# A nanobody against a DUF1476 domain-containing protein

Target, a DUF1476 domain-containing protein from Planctomycetota: MSESGFERREEGFEAKFQAEGDQKFRLEMRRDKLFAQWVSGQLELSGEDAEDYAKTVIRADLQEPGDQDVIAKVQADLAAKGIEISAAELQEELDLCAEDAAAENG

Starting nanobody, numbered sequentially along its chain: QVQLVESGGGLVQAGDSLRLSCAASGLISRLDILGWFRQAPGREREFVASIDAKDGSTYGTDSVKGRFAISRDNAKNTMYLQMNSLKPEDTAVYYCAALEILPDPGVDVYWGQGTQVTVSS

Predicted structure:
Amino acid sequence: MSESGFERREEGFEAKFQAEGDQKFRLEMRRDKLFAQWVSGQLELSGEDAEDYAKTVIRADLQEPGDQDVIAKVQADLAAKGIEISAAELQEELDLCAEDAAAENG
Amino acid sequence: QVQLVESGGGLVQAGDSLRLSCAASGLISRLDILGWFRQAPGREREFVASIDAKDGSTYGTDSVKGRFAISRDNAKNTMYLQMNSLKPEDTAVYYCAALEILPDPGVDVYWGQGTQVTVSS
């Protein structure tokens, strides 16, 4: 086994590691978009208002690691409209959105 | 449809400054969020800073606030990350990213190939 074989194997590992990270990030952004779309339905937003809302959800997720900040933001947005949905129920919907994002072909 | 190319990385000493550039080409008019991420060896890619493609508002993560500034030159289709007061902990490959939020459920994500920043103590 040559040094070239070792170097190519190491390069393959690095490319796979980065590709898996890129896929994880893409799936998380898609999850956030699906979640924001569901929340927009609860808030009776449509069109550009719903698209703008989705941007706020995605940016909130980028700013803080973990799901707690996204859940807290959405809960507050819903409460401002008089809609009471518990953090646990919101987490369940977010998890469903994650499953939907992962089930997409491609 | 969108290509991003980073430049400006290098080896510097703690306390130095660097400016990273991210040149964008292709169908860039529909991008919603632009940003910088970084990845140290063996760690997950982490968010550094973002800029809203329409209103220009910026946000930087707590670890870089006051030291890094994201900006954009629309005439050159180039985004910048000005990095001041660099620390060894800032050592990473820096990636620019662009997000396009689609009307149907989805987000397109575009990545550059990265530029290495190494900060020695």

All structures and binding outcomes here are computed predictions, not measurements.

## Step 1: I101V/D104A

Problem: In the binder's CDR3 loop, Ile101 packs against target Lys33, Lys55 and Ile58, while Asp104 has no stable partner. Would you expect I101V/D104A to help engagement?

Solution: No, predicted engagement seems unaffected. The shorter Val101 loses target Lys55, but Ala104's backbone hydrogen-bonds to target Lys33, perhaps compensating. Neither substitution is kept.

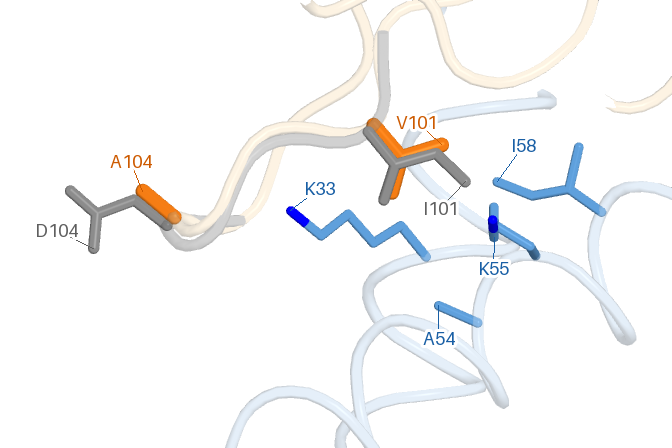
I101V/D104A beside target Lys33, Lys55 and Ile58, with old side chains gray, new ones orange and target residues blue. The close-ups each come from a single predicted structure, whose polar contacts are dashed; the text counts only contacts that most of the models share.

## Step 2: S57R

Problem: Binder Ser57, in CDR2, hydrogen-bonds to target Arg59. Does S57R leave binding better or worse than in the running best?

Solution: Worse, by prediction, so serine stays. Arg57 finds no lasting contact, and a salt bridge elsewhere disappears. A long, positive side chain probably sits poorly beside the target's own arginine.

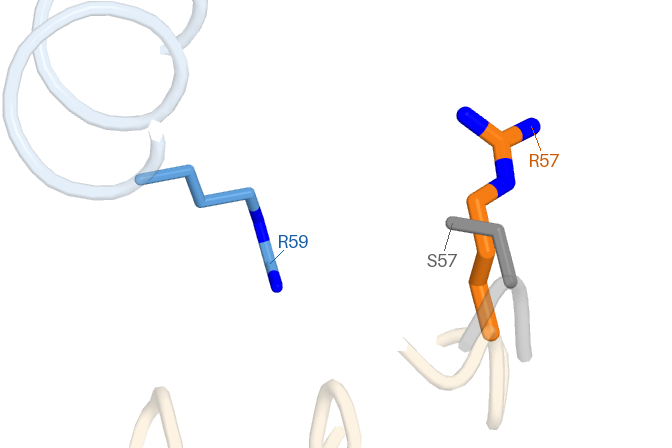
S57R beside target Arg59.

## Step 3: L102Y/V109S

Problem: In CDR3, Leu102's backbone hydrogen-bonds to target Lys33, and Val109 rests against target Phe25 and Arg26. Judge L102Y/V109S: does binding drop?

Solution: Yes, predicted binding drops, and the pair is discarded. No reliable binding arrangement emerges. Serine may cover the aromatic ring poorly, but tyrosine could also be responsible.

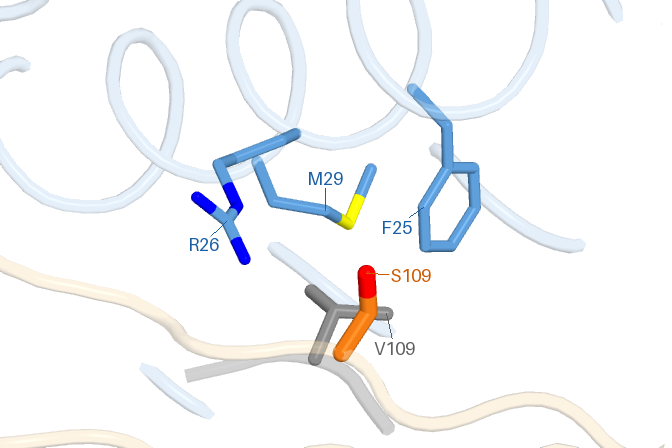
V109S beside target Phe25, Arg26 and Met29.

## Step 4: T58A/V107I

Problem: CDR2's Thr58 grazes target Arg59, and CDR3's Val107 packs against target Met29 and Lys33. Is T58A/V107I affinity-enhancing, affinity-reducing or neutral?

Solution: Neutral in the model, and not adopted. Ala58 remains peripheral. Ile107 loses target Lys33 but keeps Met29, apparently preserving enough hydrophobic contact.

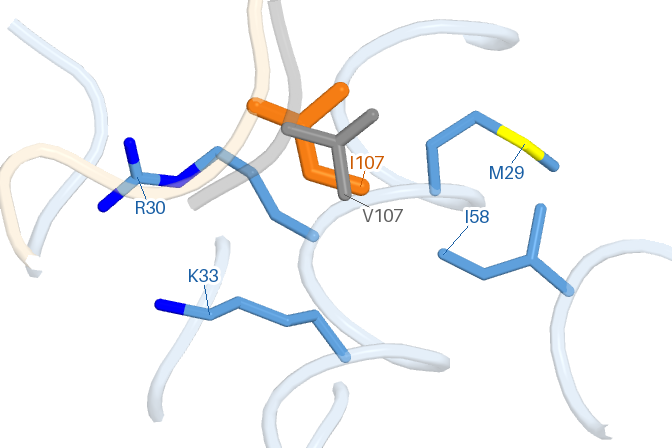
V107I beside target Met29, Arg30, Lys33 and Ile58.

## Step 5: P103Q

Problem: CDR3's Pro103 only brushes target Lys33 and Glu51. Claim: P103Q improves on the running best. Agree or disagree?

Solution: Agree, it is predicted to bind far better and becomes the running best. Target Lys33 now hydrogen-bonds to the backbones of binder Gln103 and Ile101, instead of Leu102, and forms a salt bridge with binder Asp104. Leu102 settles against target Glu51. Proline restricts backbone geometry, so removing it probably lets the loop rearrange around the lysine.

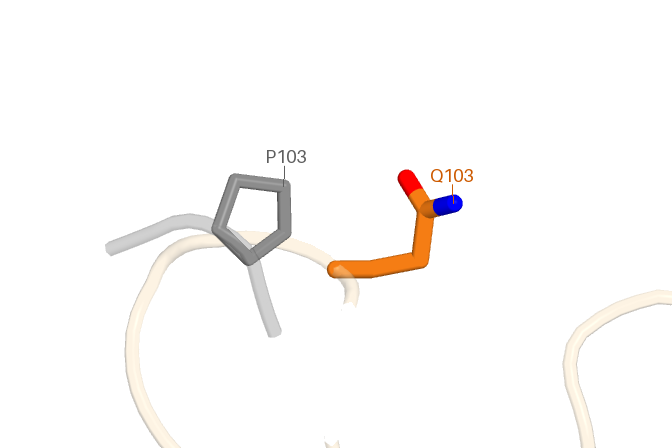
P103Q, with the old binder overlaid on the new pose and no target residue near enough to draw.

## Step 6: L99D

Problem: CDR3's Leu99 packs against target Met29. Should L99D be considered a downgrade from the running best?

Solution: Yes, a large predicted downgrade, so leucine stays. The model cannot place the binder confidently. Burying a charge against methionine likely costs water contacts without supplying a partner.

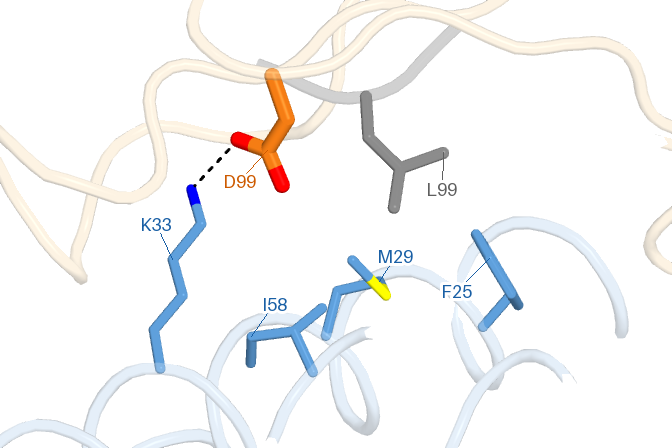
L99D beside target Phe25, Met29, Lys33 and Ile58.

## Step 7: Y59Q/E100D

Problem: CDR2's Tyr59 lies against target Arg59, while CDR3's Glu100 has no steady partner. Would you expect Y59Q/E100D to help engagement?

Solution: Yes, it should help, by prediction, and both substitutions carry forward. Binder Gln59 hydrogen-bonds to target Gln63 and to Arg59's side chain and backbone. Binder Gly60 adds a backbone bond to Gln63, while Asp100 stays unengaged. The polar network is a plausible cause, though neither substitution is tested alone.

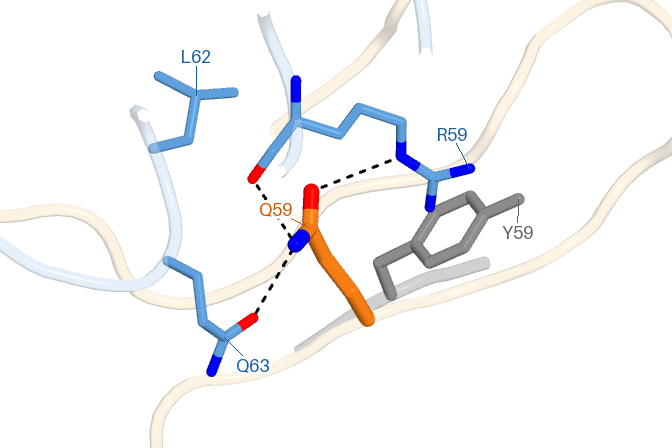
Y59Q beside target Arg59, Leu62 and Gln63.

## Step 8: D32S

Problem: CDR1's Asp32 makes glancing contact with target Lys55. Does D32S leave binding better or worse?

Solution: Neither; predicted binding looks about equal, and the running best stands. Ser32 is just as marginal, suggesting that the aspartate's charge contributes little.

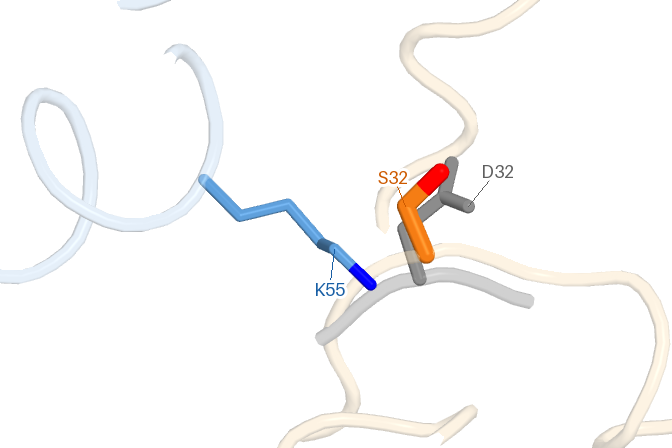
D32S beside target Lys55.

## Step 9: S57G/V109I

Problem: Binder Ser57 hydrogen-bonds to target Arg59 through backbone and side chain, and binder Val109 covers target Phe25 and Arg26. Judge S57G/V109I: does binding drop?

Solution: Yes, it drops in the prediction, and neither is kept. Gly57 loses both bonds. Ile109 reaches target Met29, but binder Leu99 loses that contact, and binder Arg45 loses its salt bridge to target Asp22. A looser CDR2 or a crowded CDR3 could be responsible.

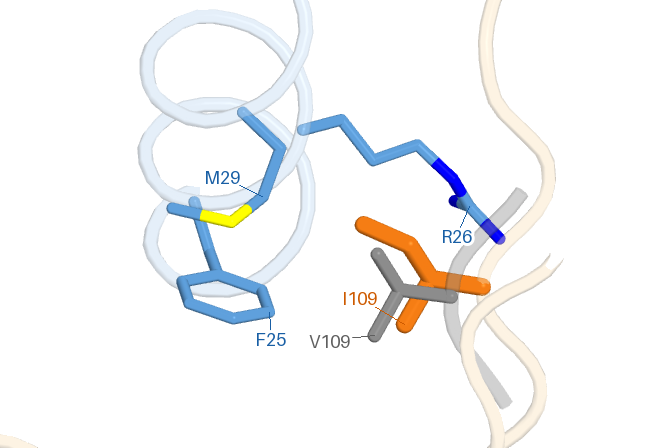
V109I beside target Phe25, Arg26 and Met29.

## Step 10: P105D

Problem: CDR3's Pro105 has no persistent target contact. Classify P105D as affinity-enhancing, affinity-reducing or neutral.

Solution: Neutral, as computed, so proline stays. Asp105 finds no partner either. Removing a proline evidently does not help everywhere in this loop.

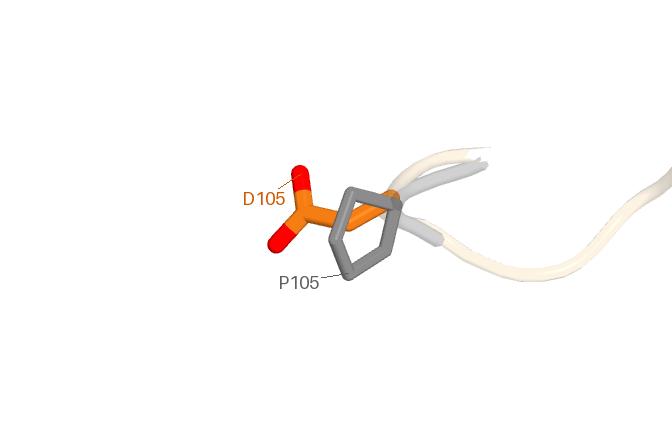
P105D, with no target residue near enough to draw.

## Step 11: Q103P/D108L

Problem: In CDR3, Gln103's backbone bonds to target Lys33, and Asp108 skims target Arg26. Claim: Q103P/D108L is a better binder. Agree or disagree?

Solution: Disagree; it is predicted to bind worse and is dropped. Pro103 loses the hydrogen bond, and Leu108 makes no stable contact. This fits step 5, although the leucine may contribute.

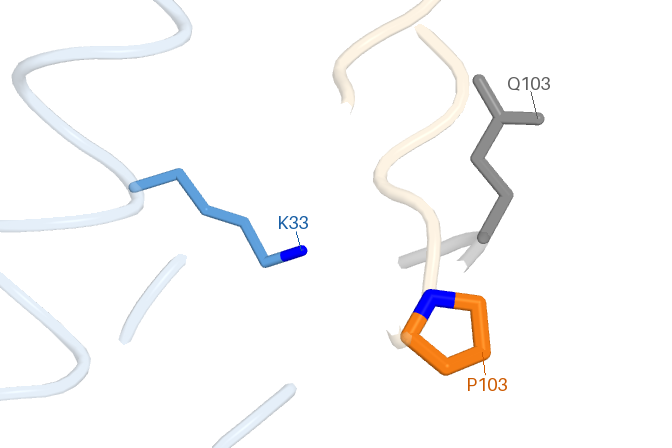
Q103P beside target Lys33, with the old binder overlaid on the new pose.

## Step 12: G106T

Problem: CDR3's Gly106 makes a backbone hydrogen bond to target Lys33. Is G106T a downgrade?

Solution: No, essentially a lateral move in predicted binding, and glycine stays. Thr106 loses the bond, but binder Ile101 gains packing against Lys33, possibly offsetting it.

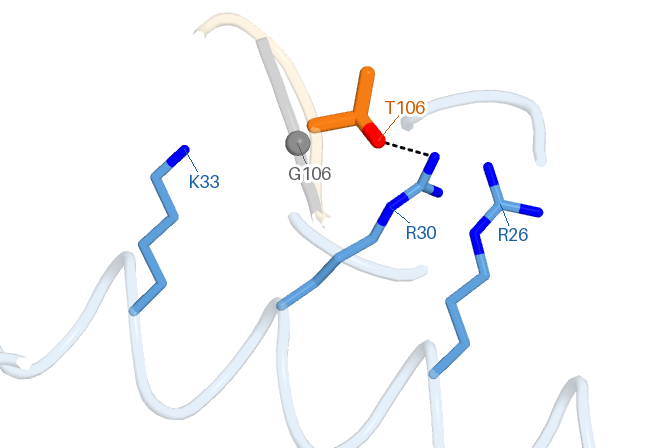
G106T beside target Arg26, Arg30 and Lys33.

## Step 13: D32S/L99I

Problem: Binder Asp32 grazes target Lys55, and binder Leu99 contacts target Met29. Would you expect D32S/L99I to help engagement?

Solution: Yes, predicted engagement improves, making this the running best. Ser32 packs against target Lys55, and Ile99 spans target Phe25 and Met29. Since D32S alone is neutral in step 8, isoleucine probably makes the difference, perhaps because its branching fits this hydrophobic patch better.

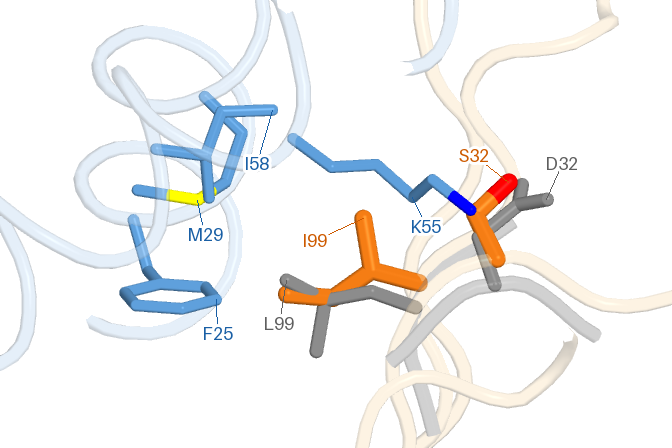
D32S/L99I beside target Phe25, Met29, Lys55 and Ile58.

## Step 14: D52E/I101F

Problem: CDR2's Asp52 forms a salt bridge with target Lys55, and binder Ile101's backbone bonds to target Lys33. Does D52E/I101F leave binding better or worse?

Solution: Worse, by prediction, so both are discarded. Glu52 adds a salt bridge to target Arg59, and Phe101 packs against target Lys55 and Ile58. However, binder Ile33 and Ser50 lose their hold on Arg59. The larger side chains may disrupt a better arrangement.

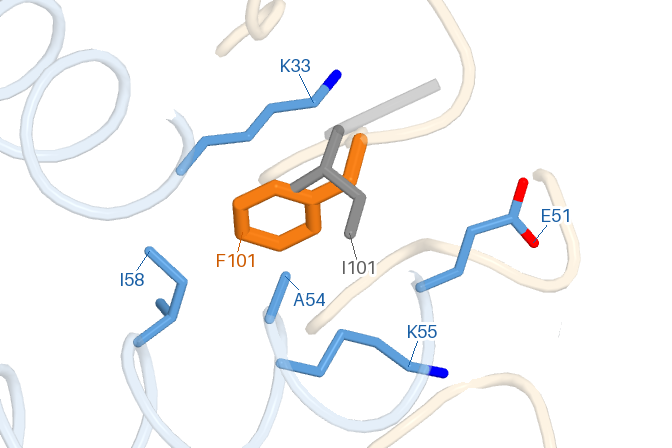
I101F beside target Lys33, Glu51, Lys55 and Ile58.

## Step 15: S57N

Problem: Binder Ser57 holds target Arg59 through backbone and side-chain hydrogen bonds. Judge S57N: does binding drop?

Solution: No, predicted binding holds steady, and serine stays. Asn57 keeps only the backbone bond, suggesting that the hydroxyl is dispensable when a compact, neutral side chain preserves the backbone contact.

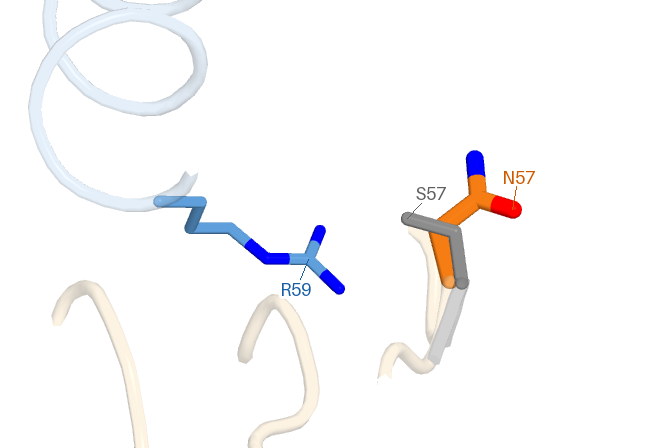
S57N beside target Arg59.

## Step 16: Q59Y/D100R

Problem: Binder Gln59 hydrogen-bonds to target Arg59 and Gln63, while binder Asp100 lacks a steady partner. Is Q59Y/D100R affinity-enhancing, affinity-reducing or neutral?

Solution: Affinity-reducing in the model, and not adopted. Tyr59 still bonds to target Arg59 but loses its backbone and Gln63. Binder Ile33 and Ser50 also release Arg59. This fits step 7, though the charge reversal at the unengaged position 100 may matter too.

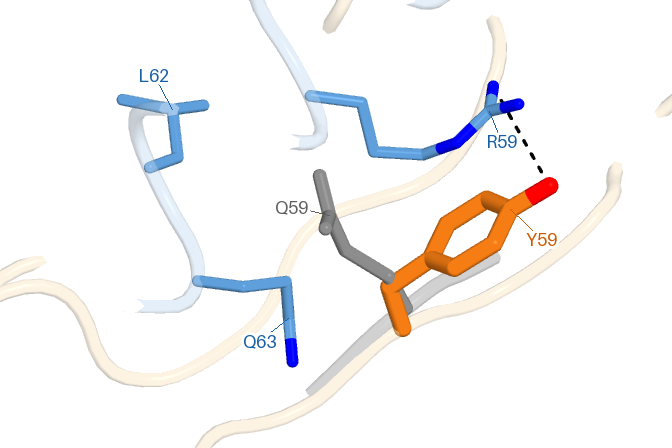
Q59Y beside target Arg59, Leu62 and Gln63.

## What this target wants

The best design carries D32S/Y59Q/L99I/E100D/P103Q and is predicted to bind far better than the start, with a confidently modelled interface.

Final nanobody: QVQLVESGGGLVQAGDSLRLSCAASGLISRLSILGWFRQAPGREREFVASIDAKDGSTQGTDSVKGRFAISRDNAKNTMYLQMNSLKPEDTAVYYCAAIDILQDPGVDVYWGQGTQVTVSS

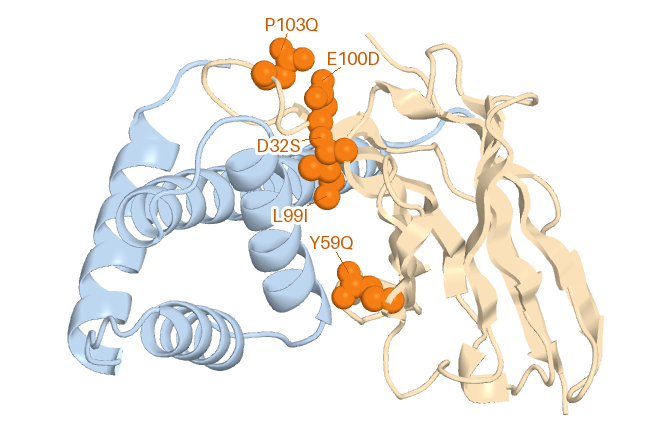
The final complex, with the target pale blue, the binder pale orange and side chains differing from the start as orange spheres.

The predictions favor hydrophobic cover over target Phe25 and Met29, supplied by binder Ile99, Val107 and Val109. Framework Phe37, Phe47 and Trp111, never varied here, extend that cover across Phe25 and target Leu62.

Around target Lys33, they favor a CDR3 backbone free to hydrogen-bond, with glutamine rather than proline at binder position 103. Around target Arg59 and Gln63, they favor neutral polar partners: binder Ser50, Gln59, and serine or asparagine at 57. Binder Asp52 supplies a countercharge for target Lys55.

The predictions argue against aspartate at binder position 99 and arginine at 57, and less certainly against enlarging 52 and 101 together. Extra contacts appear to offer little when they displace the network around target Arg59.